The target is a bacterial FMN reductase.

Target sequence: MKIIGLSGSIAGNKTRIAVNYTLKKIKELSPEMEVELVDLADYNMEFSDGRDYRDYTGDTKKLIEKLIQADAYVIGTPTYQSSIPGVLKNVFDLLPVDSFKDKVISIISTAGSEKHYLSAEYQLKPILYYMKAIVVPKYVFLEDKHYRAGEIVADEISFRLERLAQDTLDSIDSYKILLQRKEDSYDF

Starting binder sequence: VPYYDDYDDYYDELYGPDRLILLIELQKDGTMFDPEARRLYDGLNDPDQLPETMEAARAYVAAR

None of these binders has been made or tested, and all structures and binding effects are predictions.

## Design 1: D5S and Y41V

The predicted affinity conferred by D5S and Y41V trails that of the starting binder, which remains the running best. In the binder's second helix, Y41 rests against target P137, a contact the shorter valine loses. The new loop serine only grazes target R160. Lost packing may contribute, but neither swap is isolated.

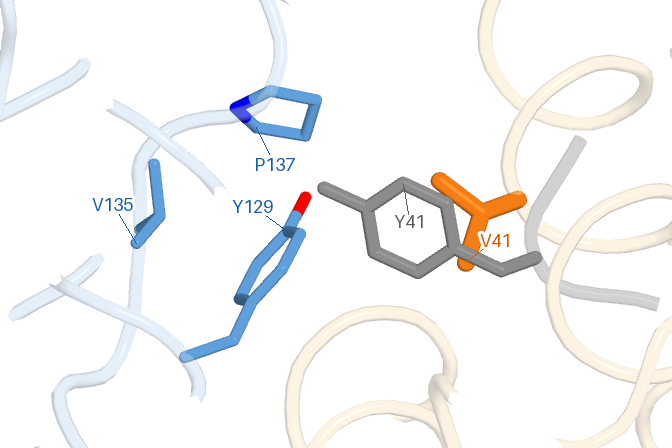
Y41V near target Y129, V135 and P137, with the old side chain gray, the new one orange and target residues blue. Throughout, dashed lines are the polar contacts of just the one model drawn; the description keeps to bonds found in a majority of the models.

## Design 2: D18H, E25D and K28F

Set against the running best, D18H, E25D and K28F are predicted to underperform it by far. Binder D18 and E25, in the first helix, and K28, just beyond it, form salt bridges with target R181, K182 and D102, respectively. The swaps remove or shorten these charged side chains, which may explain why the model cannot place the binder reliably.

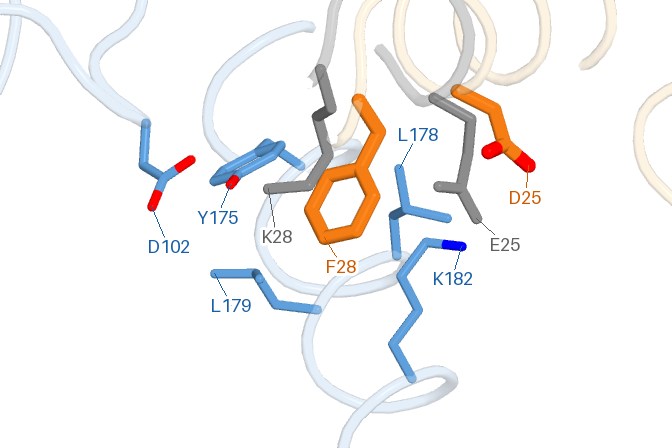
K28F and E25D near target D102, Y175, L178 and K182.

## Design 3: P17V and D18E

In the model, P17V and D18E seem to help binding, and this design becomes the running best. Valine packs against target I177 as proline did, and glutamate keeps the salt bridge to target R181. The partners are unchanged, so contacts do not explain the gain, although glutamate generally suits a helix better than aspartate.

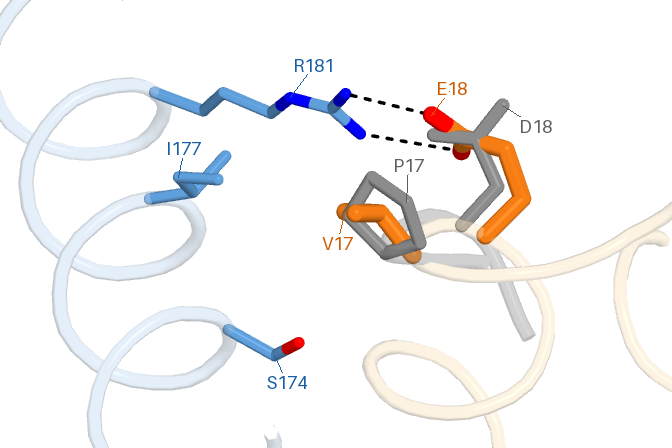
P17V and D18E beside target S174, I177 and R181.

## Design 4: P2E and I24E

The affinity predicted with P2E and I24E falls far below that of the running best, and no dependable binding mode emerges. Binder P2 has no lasting contact, whereas I24 nestles against target I134, S174 and Y175. Burying a charge in this largely nonpolar patch is the likelier cause.

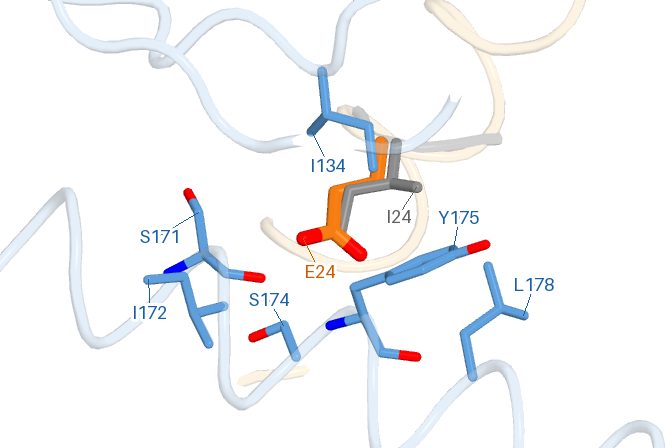
I24E, overlaid on the earlier pose, among target I134, S174, Y175 and L178.

## Design 5: I24V, K28R and F33L

Compared with the running best, I24V, K28R and F33L are predicted to roughly match it, and are not kept. Valine preserves nonpolar packing, against target I134, Y175 and L178. Arginine leaves target D102 for Y175, close to the like charge of K182, while leucine in the loop retains target Y130 but loses Y129. New target contacts at the binder's N-terminus may offset the losses.

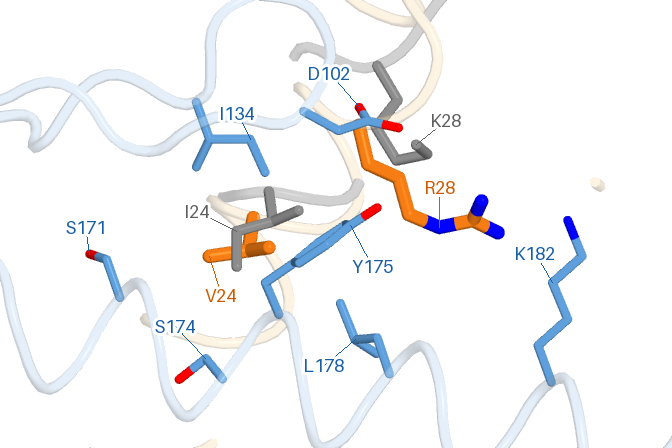
I24V and K28R near target D102, I134, Y175 and K182.

## Design 6: V17L

V17L appears to hurt predicted binding and is dropped. Leucine adds target S174 to the existing contact with I177, but binder I21, a helical turn away, loses its packing on target S174, I177 and L178. The larger side chain probably gains its contact at its neighbor's expense.

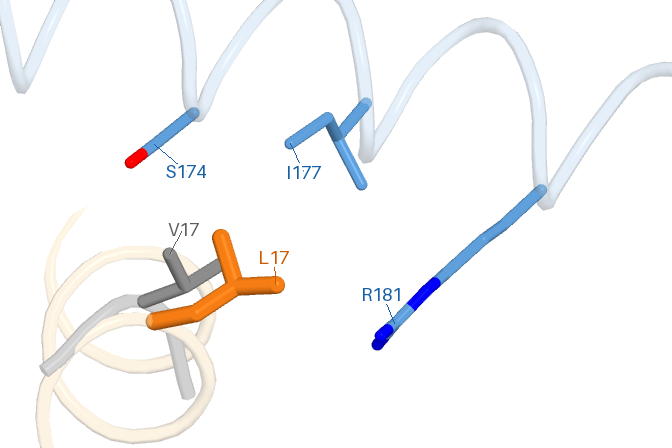
V17L beside target S174, I177 and R181.

## Design 7: P2S, E25L and R38Y

With P2S, E25L and R38Y, predicted affinity lags far behind that of the running best, and the binder's placement is uncertain. Binder E25 lies against target L178, near K182, and R38 in the second helix pairs with target E121. Removing both charges may cost electrostatic complementarity, though the N-terminal swap cannot be excluded.

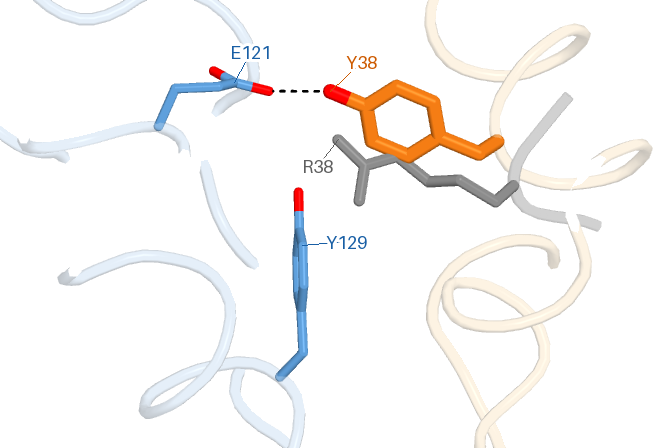
R38Y near target E121 and Y129.

## Design 8: V1I, K28M and F33L

Together, V1I, K28M and F33L are expected to perform about as well as the running best, which stays in place. Methionine trades the salt bridge with target D102 for packing on Y175 and L178, and leucine loses hold of target Y129 and Y130. Unlike V1, binder I1 packs on target K138 and hydrogen-bonds through its backbone to E121 and Y139, perhaps compensating.

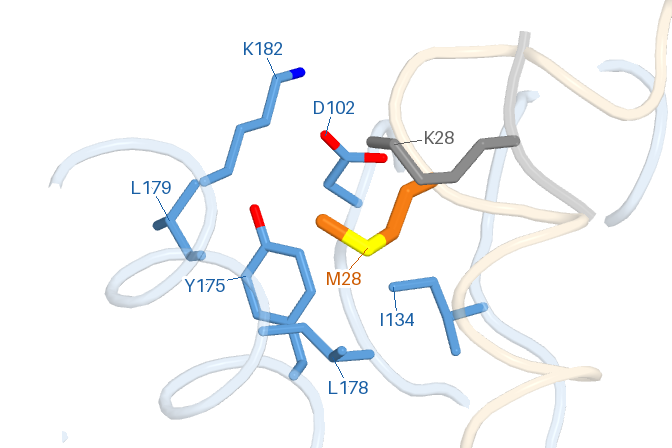
K28M near target D102, Y175 and L178.

## Design 9: P2Y, E25L and M32P

P2Y, E25L and M32P seem to hurt binding greatly, leaving the model without a credible complex. Leucine again removes the acid beside target L178 and K182. Proline constrains the binder loop where M32 meets target Y129, and tyrosine adds bulk at a previously unengaged position. Any of these could be responsible.

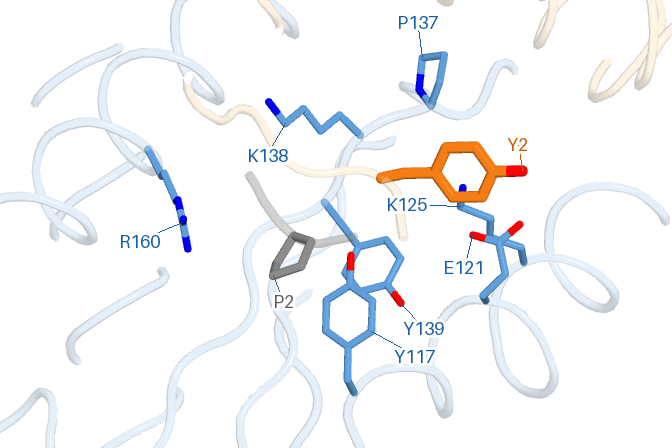
P2Y, overlaid on the earlier pose, near target Y117, E121, K138 and Y139.

## Design 10: L23H, Q27S and N45Q

The computed affinity with L23H, Q27S and N45Q is far below that of the running best, with no trustworthy pose. Binder L23 brushes target P137, and N45 packs against it. Binder Q27 lies on target Y129 and I134 and hydrogen-bonds to the V135 backbone. Serine is probably too short for this role, while histidine brings polarity toward a nonpolar ring.

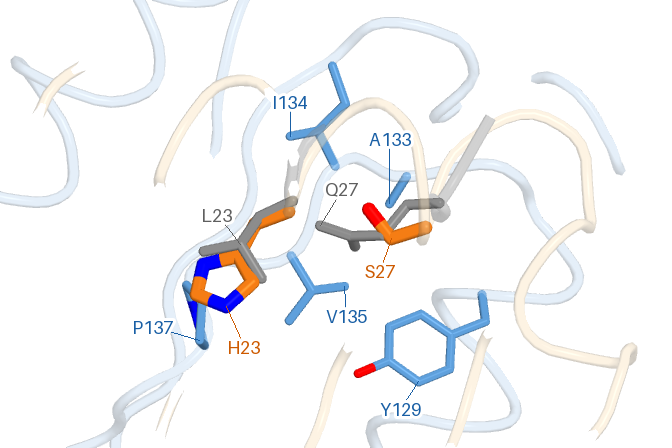
Q27S and L23H near target Y129, I134, V135 and P137.

## Design 11: T31L

T31L is predicted to outperform the running best and takes its place. Neither residue at this loop position maintains contact with the target. Elsewhere, binder Y3 gains packing on target Y117 and Y139, and binder Y4 on target K138, while binder Q27 loses target Y129. The benefit is presumably indirect, perhaps through the binder's own conformation.

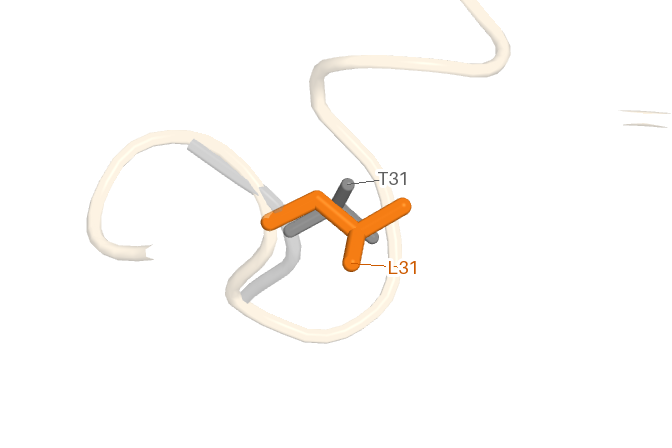
T31L, with no target residue close enough to be drawn.

## Design 12: E18D and M32P

In the model, E18D and M32P appear to weaken binding sharply, and are discarded. Aspartate still pairs with target R181, and proline still packs on target Y129, so local contacts offer little explanation. Binder Y3 and Y4 lose their newly gained packing, which suggests a more distant effect.

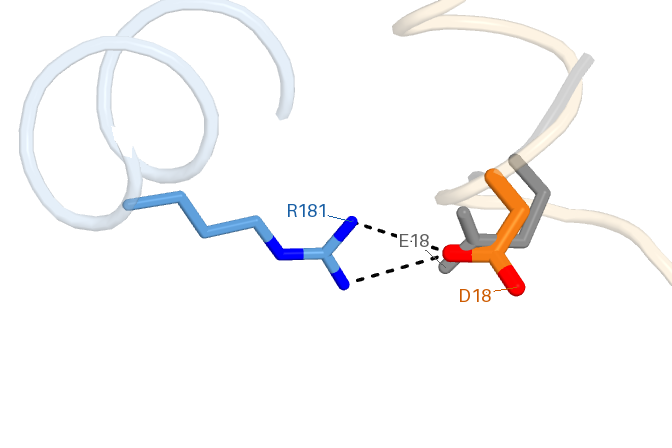
E18D beside target R181.

## Design 13: Y3F and E18F

The predicted affinity conferred by Y3F and E18F falls short of the running best's. Binder F3 keeps target Y117 and Y139 and adds F141, but F18 only skims target R181. The lost salt bridge plausibly outweighs the extra aromatic packing.

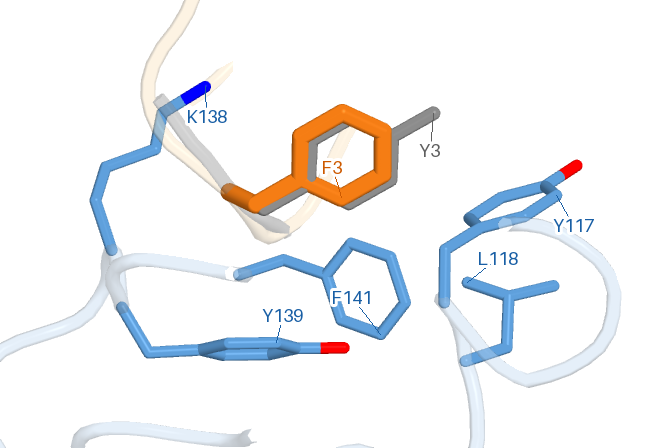
Y3F near target Y117, Y139 and F141.

## Design 14: L14P, N45L and T53S

As a set, L14P, N45L and T53S are predicted to surpass the running best, and are carried forward. Leucine replaces a polar amide against target P137, a better chemical match. The loop proline lightly touches target R163, and position 53, in the third helix, still has no stable contact.

The pose also shifts. Binder Y15 gains target P137, the backbone of binder D12 hydrogen-bonds to target R163, and binder Y4 leaves target K138 for Y117 as binder Y3 disengages. No single swap can be credited.

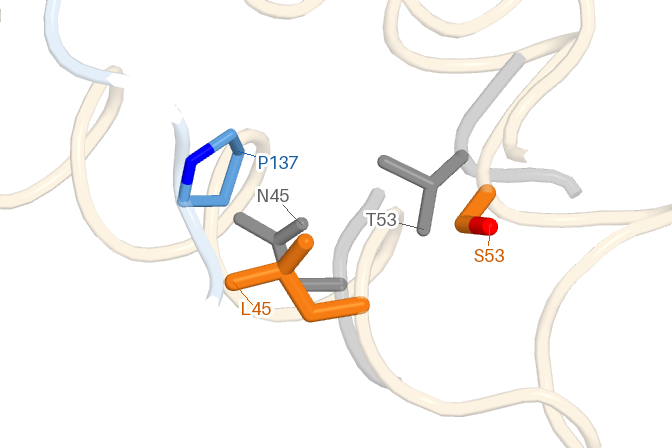
N45L and T53S, with target P137.

## Design 15: L20I, L23I and R38L

L20I, L23I and R38L seem to reduce predicted binding and are not kept. The isoleucines preserve the first helix's contacts, I20 with target D170 and S174 and I23 with target P137. Leucine loses the salt bridge to target E121, and binder Y15 loses target P137, K138 and D167. Either loss could matter.

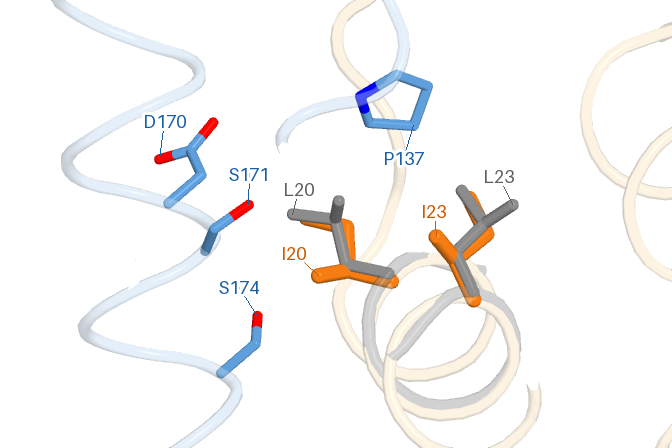
L20I and L23I near target P137, D170 and S174.

## What the predictions favor

Design 14 is the best overall, carrying P17V, D18E, T31L, L14P, N45L and T53S. Its interface is modelled with confidence, and its predicted binding is far better than that of the starting binder.

Final binder sequence: VPYYDDYDDYYDEPYGVERLILLIELQKDGLMFDPEARRLYDGLLDPDQLPESMEAARAYVAAR

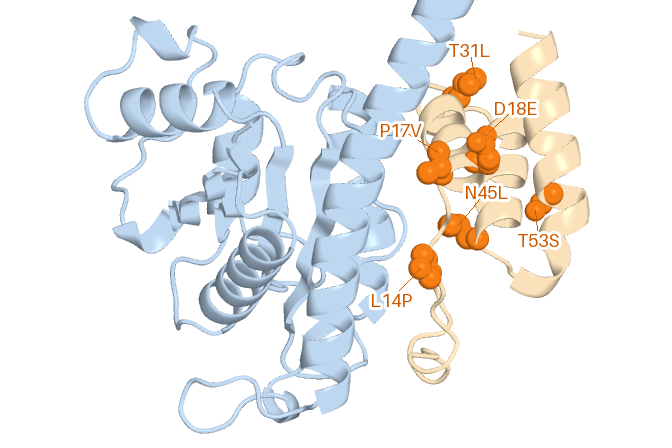
The final complex, with the target pale blue, the binder pale orange and side chains that differ from the start as orange spheres.

The predictions favor a nonpolar face on the binder's first helix, with V17, L20, I21 and I24 along the target helix from D170 to L178. Position 17 does better with valine than leucine, and position 24 appears to tolerate valine. Binder Y15, L23, Y41 and L45 surround target P137, while Q27 supplies a long polar side chain that reaches the target V135 backbone. In the binder's loops, M32 and F33 cover target Y129 and Y130, Y4 meets target Y117 and F141, and leucine at 31 helps without steady contact.

Complementary charges border this core. Binder E18 and E25 face target R181 and K182, binder R38 faces target E121, and binder D9 and D12 face target R160 and K138. The bridge from binder K28 to target D102 seems replaceable.

The predictions argue against a charge at binder position 24, shorter side chains at 25, 27 or 41, proline at 32, and neutralizing 18, 25 or 38. These cautions come from combined swaps, so each remains an inference.